Researcher: The target is a polymerase nucleotidyl transferase domain-containing protein from Sphingomonadales. The site is a helix and a neighbouring strand, and the binder is a nanobody.

Target sequence: MTRILEVFGFGSFFRGAKDAKDIDILLIHQSSDPASCRFAIECKAHFQHHLPNVDVVMLSKTEEAQKQFIAKSGALGLGTIASKDSRMQVSNMARLIIRRNEITTEVPSC

Starting binder: EVQLLESGGGLVQPGGSLRLSCAASGRTSSIYAMGWFRQAPGKGREFVATISKDDGSTYYGDSVKGRFTISRDNSKNTAYLQMNSLRAEDTAVYYCAANQVNIYGYSDSLYYLYWGQGTQVTVSS

In silico complex, binder last:
Amino acid sequence: MTRILEVFGFGSFFRGAKDAKDIDILLIHQSSDPASCRFAIECKAHFQHHLPNVDVVMLSKTEEAQKQFIAKSGALGLGTIASKDSRMQVSNMARLIIRRNEITTEVPSC
Amino acid sequence: EVQLLESGGGLVQPGGSLRLSCAASGRTSSIYAMGWFRQAPGKGREFVATISKDDGSTYYGDSVKGRFTISRDNSKNTAYLQMNSLRAEDTAVYYCAANQVNIYGYSDSLYYLYWGQGTQVTVSS
């Protein structure tokens, strides 16, 4: 069964702060069953491998509905990771996250 | 792991047509989307078109909508950009771009990991 993980960025890094070193990632997994949780934990580990200063928050879809973390944090939707080829997909997304910071920090804030 | 090679650029008169090709090699089965951006001298990269490998959905920048058509041949791992009714304003280096993951913001160059070297298109009378 193919599972989908929704990925969001939040915190100062994604708001364009020049001196932000921490990368804040939110992972939304579809359900609280053990397979869904293991998939999210696996992806968290892949993000931690590729992003050395990453903080990862994990919520089920139900927990997010209750907490409203996305709205309260102003989280930016980045995309999704499928359980098929998740290691490669996380690697690619992490590289784009780093590249976004390089381009954003090169533009003067006015 | 993915390499992109553009071809088909050249010199053409206003109102003319060109067809650009972008051949992908490497881990092409993992490509999620292929698209085109362009950059005129002294300007930033502008979104031209993208096509999703998944369902074939196509998207176009406002300046080219109705004149340009993006398509693909999955058996050759190649995307095509048919450019009709060319104008002087279309003069630019055209870059092929691709990604291997579902990233929101397909019109933003920041969301494409792999890029070709570019092919020059010059529209001049």
């Amino acid at each position: 069964m193919t599972r989908i993980l929704e990925v969001f960025g939040f915190g100062s890094f994604f708001r364009g702060a020049k001196d932000a070193k921490d990368i804040d990632i939110l992972l939304i997994h579809q359900s609280s069953d053990p397979a869904s949780c293991r998939f999210a934990i696996e992806c968290k580990a892949h993000f931690q491998h590729h992003l050395p200063n990453v903080d990862v928050v994990m919520l089920s879809k139900t927990e997010e509905a209750q907490k409203q973390f996305i709205a309260k944090s102003g989280a930016l939707g980045l995309g999704t990771i499928a359980s098929k080829d998740s290691r490669m997909q996380v690697s690619n997304m992490a590289r784009l996250i780093i590249r976004r910071n390089e381009i954003t920090t090169e533009v003067p804030s006015c | 792991e993915v390499q992109l090679l553009e071809s088909g650029g050249g010199l053409v008169q206003p109102g003319g047509s060109l067809r650009l090709s972008c051949a992908a090699s490497g881990r092409t089965s993992s490509i999620y989307a292929m698209g085109w951006f362009r950059q005129a001298p002294g300007k930033g990269r502008e979104f031209v078109a993208t096509i999703s490998k998944d369902d074939g959905s196509t998207y176009y920048g406002d300046s080219v909508k109705g004149r340009f058509t993006i398509s693909r041949d999955n058996s050759k791992n190649t995307a095509y950009l048919q450019m009709n009714s060319l104008r002087a304003e279309d003069t630019a280096v055209y870059y092929c771009a691709a990604n291997q993951v579902n990233i929101y913001g397909y019109s933003d160059s920041l969301y494409y990991l792999y890029w070709g070297q570019g092919t020059q298109v010059t529209v001049s009378s």

Modeller: The structures and binding effects are all computational estimates, still needing experimental confirmation. Numbering runs sequentially along each chain. Each variant changes the binder and is compared with the template, the best design so far.

Researcher: Do Ser109Thr and Leu113Phe hurt or help binding?

Modeller: They are predicted to hurt, leaving no reliable pose. In CDR3, Ser109 has no steady contact, but Leu113 rests against Asn92, Arg95 and Leu96 on the target helix, where a ring may fit poorly.

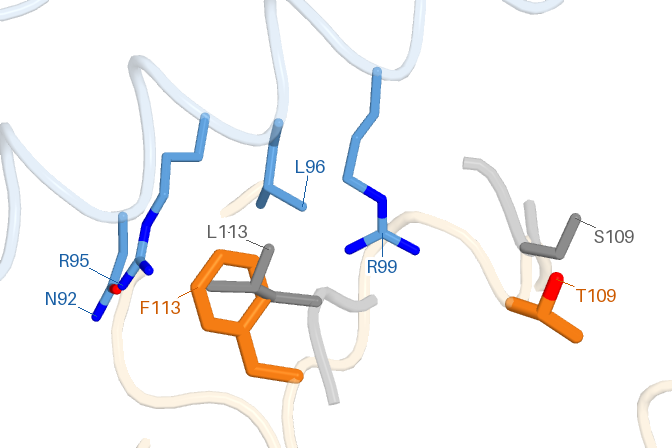
Leu113Phe and Ser109Thr near target Asn92, Arg95 and Leu96, with old side chains gray, new ones orange and target residues blue. Dashes in these pictures mark polar contacts in a single prediction; the text goes by what most predictions agree on, which may be fewer bonds.

Researcher: With Arg27Leu, Tyr104His and Leu110Phe, would the complex be more or less stable?

Modeller: Much less stable, as modelled, with the pose uncertain. Arg27 in CDR1 only grazes target Met88, and Leu110 contacts target Arg100 and Ile103. Tyr104 lies along target Gly77 to Gly79, pairing backbones with Leu78. The smaller histidine may cover that strand poorly.

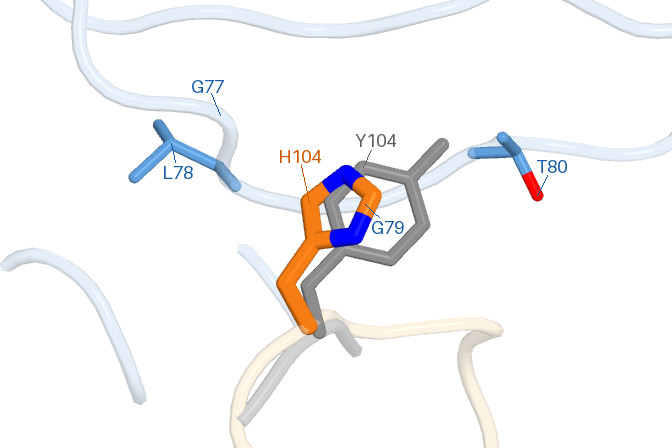
Tyr104His beside target Gly77 to Thr80.

Researcher: Does it bind better with Ser30Asn, Ile31Leu and Leu110Phe?

Modeller: No, predicted binding is about the same, so the template stays. Asn30 keeps serine's contact with target Met88 and adds Asp85, while position 31 makes no steady contact. Phe110 keeps target Ile103 but loses Arg100, so gain and loss may cancel.

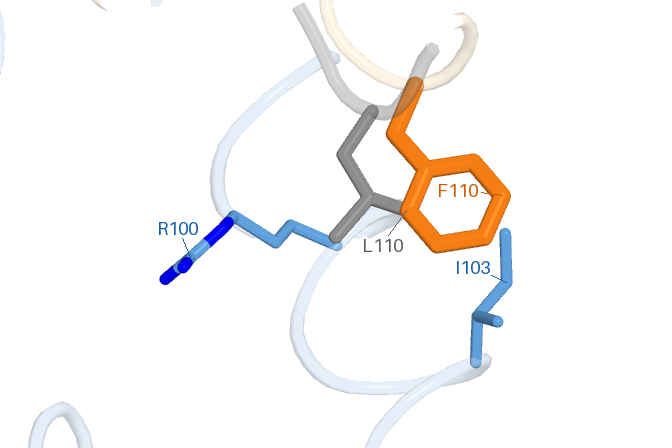
Leu110Phe beside target Arg100 and Ile103.

Researcher: Are Gln100Arg and Leu113Tyr favourable?

Modeller: No, they are predicted to be strongly unfavourable, and no clear pose emerges. Binder Gln100 hydrogen-bonds to target Asn92, which Leu113 also touches. Larger residues at both positions could crowd the helix.

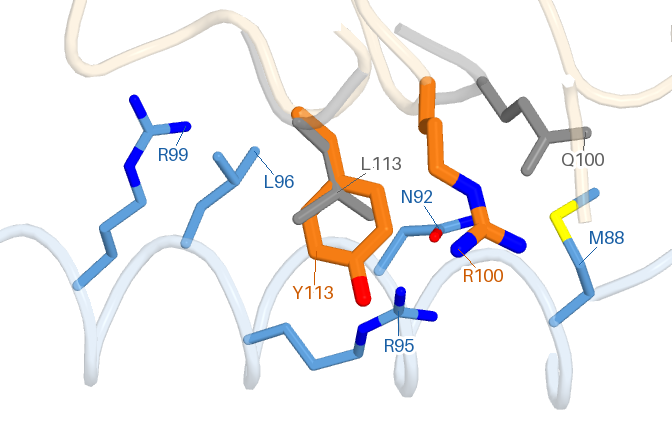
Leu113Tyr and Gln100Arg near target Asn92 and Arg95, overlaid on the template's pose.

Researcher: Do Arg27Asn, Leu113Ala and Tyr114Arg help or hurt?

Modeller: They hurt badly in the prediction, which finds no dependable placement. Alanine would remove most of Leu113's packing surface. Arg114 would replace a tyrosine hydrogen-bonded to target Asn92 and bring positive charge near target Arg95.

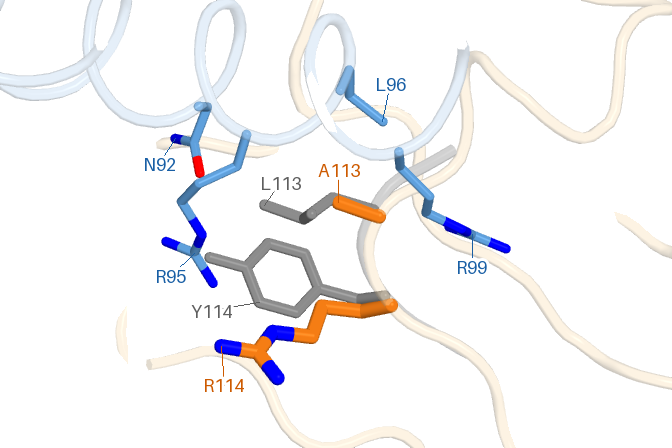
Leu113Ala and Tyr114Arg near target Asn92 and Arg95, overlaid on the template's pose.

Researcher: How stable would the complex be with Gln100Ser, Val101Ile and Leu113Thr?

Modeller: Far less stable, by computation, with no settled pose. All three original residues touch target Asn92, and Val101 also nestles against Gln89 and Met93. Serine and threonine may fall short of the helix, while isoleucine may crowd it.

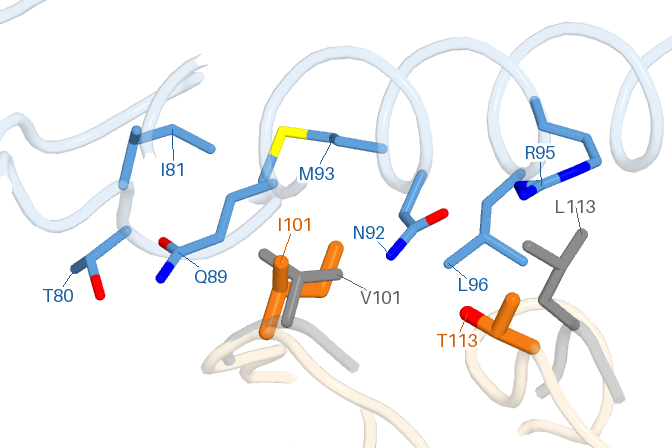
Val101Ile and Leu113Thr near target Gln89, Asn92, Met93 and Leu96.

Researcher: Is binding better with Arg27Asn and Tyr111Gln?

Modeller: Yes, predicted binding is better, and this becomes the template. Asn27 still only brushes target Met88. Position 111 trades its hydrogen bond to target Arg100 for one to the target Leu78 backbone. Binder Asp108 now forms a salt bridge with target Arg100, and Tyr104 hydrogen-bonds to target Glu6. These polar gains may outweigh binder Ile103's lost packing against target Met93 and Leu96.

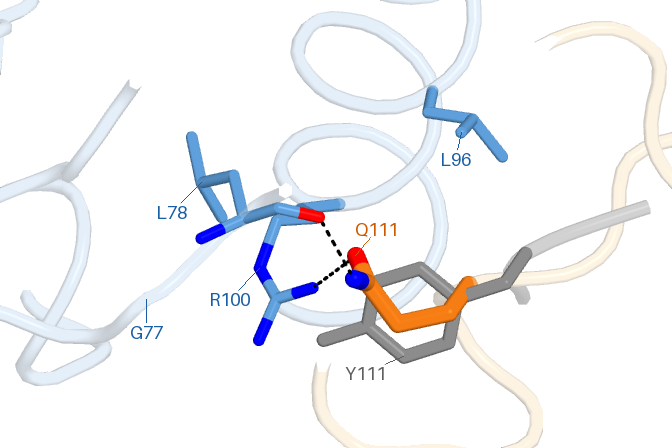
Tyr111Gln near target Leu78 and Arg100.

Researcher: Would Val101Ile with Leu110Glu be favourable?

Modeller: No, it is modelled as very unfavourable, without a trustworthy pose. Isoleucine again enlarges a residue seated against the helix. Glutamate might suit target Arg100, but would put charge against the hydrophobic target Ile103.

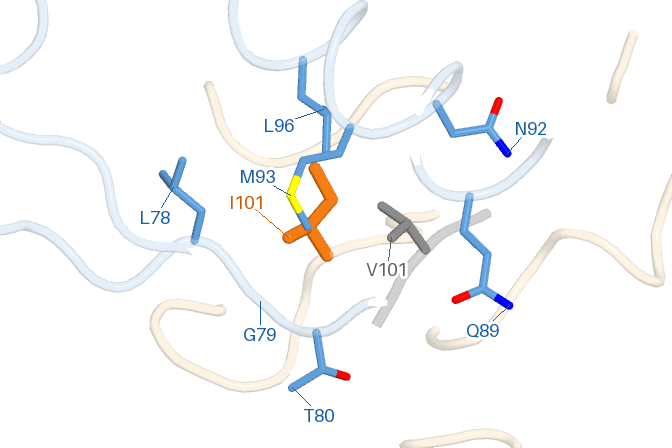
Val101Ile near target Gln89, Asn92 and Met93, overlaid on the template's pose.

Researcher: Do Asn27Thr and Tyr112Phe hurt or help?

Modeller: Neither, in the prediction, so the template stands. Thr27 loses the faint contact with target Met88. Position 112 hydrogen-bonds to target Arg99 through its backbone, which needs no hydroxyl. Binder Ile103 regains its packing, but the polar bonds just gained at 104, 108 and 111 disappear.

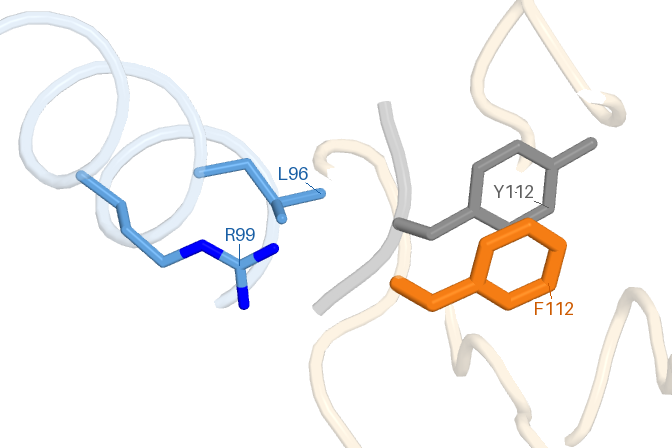
Tyr112Phe beside target Leu96 and Arg99.

Researcher: Would Tyr32Gln, Asp108Glu and Gln111Arg make the complex more or less stable?

Modeller: Much less stable is the expectation, and the pose is unresolved. Each replaces a polar link: Tyr32 to target Gln89, Asp108 to target Arg100, and Gln111 to target Leu78. Arg111 might also repel target Arg100.

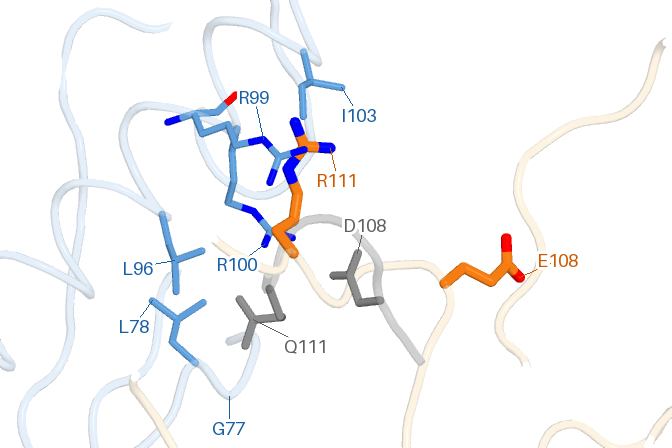
Gln111Arg and Asp108Glu near target Leu78 and Arg100, overlaid on the template's pose.

Researcher: Does it bind better with Asn102Ser, Leu110Asp and Gln111Leu?

Modeller: No, far worse as predicted, with no convincing pose. Asn102 pairs backbones with target Thr80 and makes a further hydrogen bond to it, which serine may be too short to keep. Asp110 puts charge on a packing surface, and leucine's side chain cannot hydrogen-bond as Gln111 does.

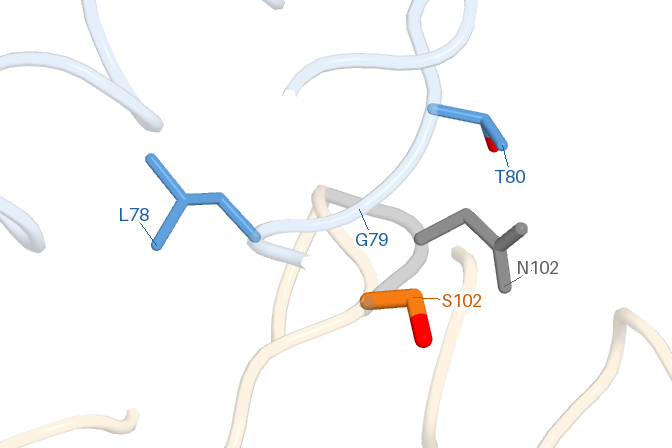
Asn102Ser beside target Leu78 to Thr80.

Researcher: Are Tyr32Arg and Leu110Phe favourable?

Modeller: No, they are computed to be highly unfavourable, leaving the placement uncertain. Phe110 appeared earlier in a neutral variant, so suspicion falls on replacing Tyr32, which hydrogen-bonds to target Gln89. The background differs, though.

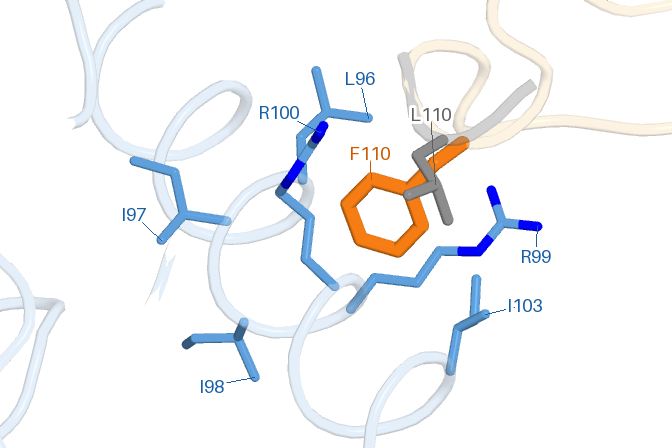
Leu110Phe near target Arg99, Arg100 and Ile103, overlaid on the template's pose.

Researcher: Do Ile103Phe, Leu110Phe and Gln111Asn hurt or help?

Modeller: They are predicted to help, and all three enter the template. Binder Ile103 has only slight contacts, whereas Phe103 packs against target Leu78, Met93 and Leu96, plausibly filling the hydrophobic space between strand and helix. Phe110 keeps target Ile103 and gains a backbone hydrogen bond to target Arg99, while binder Gln100 now contacts target Met88. Against that, Asn111 loses the bond to target Leu78, Asp108 loses its salt bridge, and Tyr104 loses target Glu6 and Thr80. No single change can take the credit.

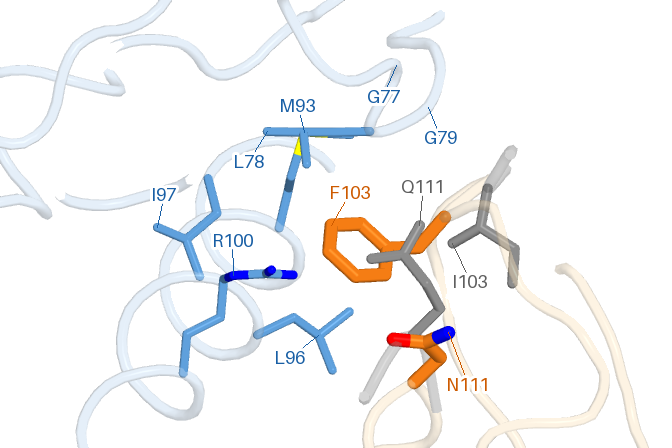
Ile103Phe and Gln111Asn near target Leu78, Met93 and Leu96.

Researcher: With Ser30Asn, Ile31Leu and Ala33Asn, is the complex more or less stable?

Modeller: More stable, as modelled, so these carry forward. Ser30 only skims target Met88, while the longer Asn30 donates a hydrogen bond to target Asp85. Asn27 now packs against target Met88, and the binder Gln100 backbone bonds to target Asn92. Positions 31 and 33 make no steady contact. The first two changes were in a neutral variant earlier, so Asn33 or the new background may matter.

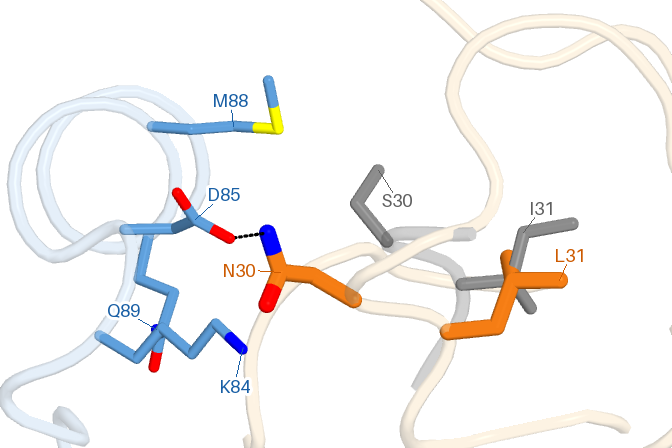
Ser30Asn and Ile31Leu near target Asp85 and Met88.

Researcher: Is binding better with Asn30Asp, Tyr104Leu and Phe110His?

Modeller: No, it is expected to be much worse, with no firm pose. Asp30 would face target Asp85 with like charge, and leucine lacks the flat ring that Tyr104 lays along the strand. Phe110 bonds through its backbone, so that contact says little about histidine.

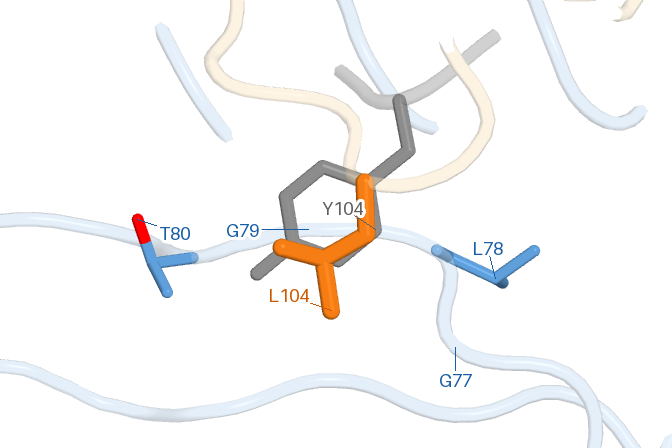
Tyr104Leu beside target Gly77 to Thr80.

Researcher: Are Val101His and Leu113Tyr favourable?

Modeller: No, the prediction is strongly unfavourable and gives no reliable pose. Both put polar rings where aliphatic side chains meet the target helix, around Met93 and Leu96.

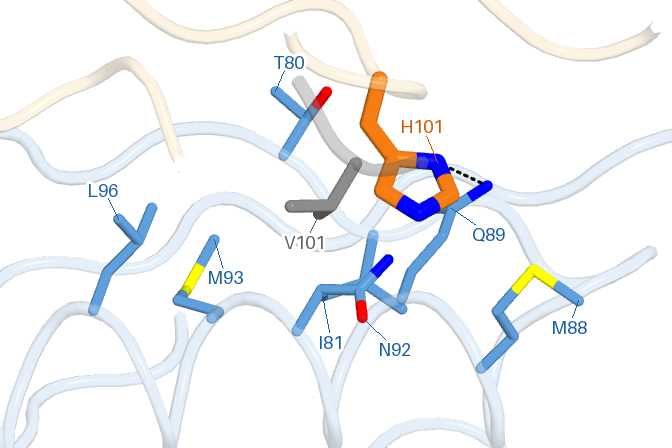
Val101His near target Gln89, Asn92 and Met93.

Researcher: Do Asn102Thr, Ser109Pro and Leu113Phe help or hurt?

Modeller: They are predicted to hurt greatly, with the pose again unclear. Threonine could disturb the bonds to target Thr80, proline could distort CDR3, and phenylalanine may fit the helix less well than leucine.

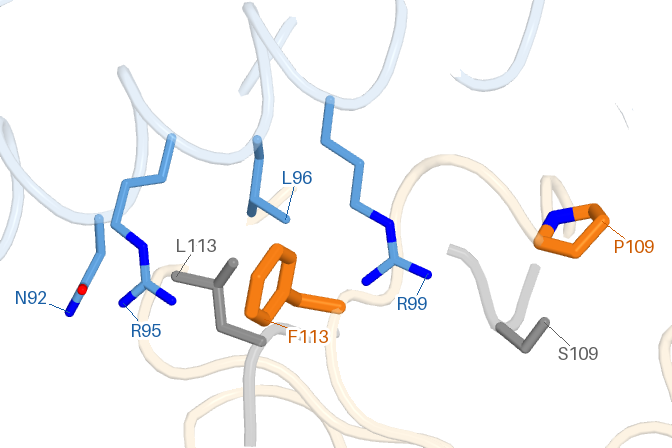
Leu113Phe and Ser109Pro near target Asn92, Arg95 and Leu96.

Researcher: Which design is best overall?

Modeller: The one carrying Arg27Asn, Ser30Asn, Ile31Leu, Ala33Asn, Ile103Phe, Leu110Phe and Tyr111Asn. It is predicted to bind far better than the start, with a confidently modelled interface.

Final binder: EVQLLESGGGLVQPGGSLRLSCAASGNTSNLYNMGWFRQAPGKGREFVATISKDDGSTYYGDSVKGRFTISRDNSKNTAYLQMNSLRAEDTAVYYCAANQVNFYGYSDSFNYLYWGQGTQVTVSS

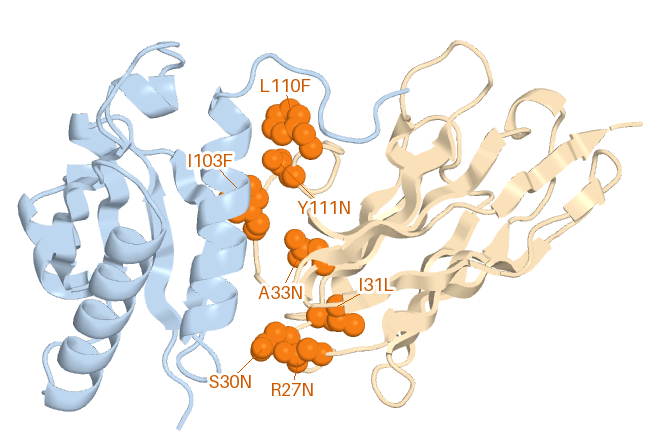
The final complex, target pale blue and binder pale orange, with side chains that differ from the start as orange spheres.

Researcher: What does this target want from a binder?

Modeller: The predictions favour a CDR3 that grips both strand and helix. Asn102 and Tyr104 pair backbones with target Thr80 and Leu78, and a large hydrophobic Phe103 packs against target Leu78, Met93 and Leu96. Aliphatic Val101 and Leu113 sit on the helix, with binder Gln100 at target Met88 and Asn92. The backbones of 110 and 112 bond to target Arg99, while Tyr114 and framework Glu1 engage target Arg95. In CDR1, a neutral hydrogen-bond donor at 30 suits target Asp85.

The predictions discourage resizing Val101 or Leu113, replacing Tyr32, Asn102 or Tyr104, and putting an acidic residue at 30 or 110. Those changes always came with others, so each individual warning is an inference.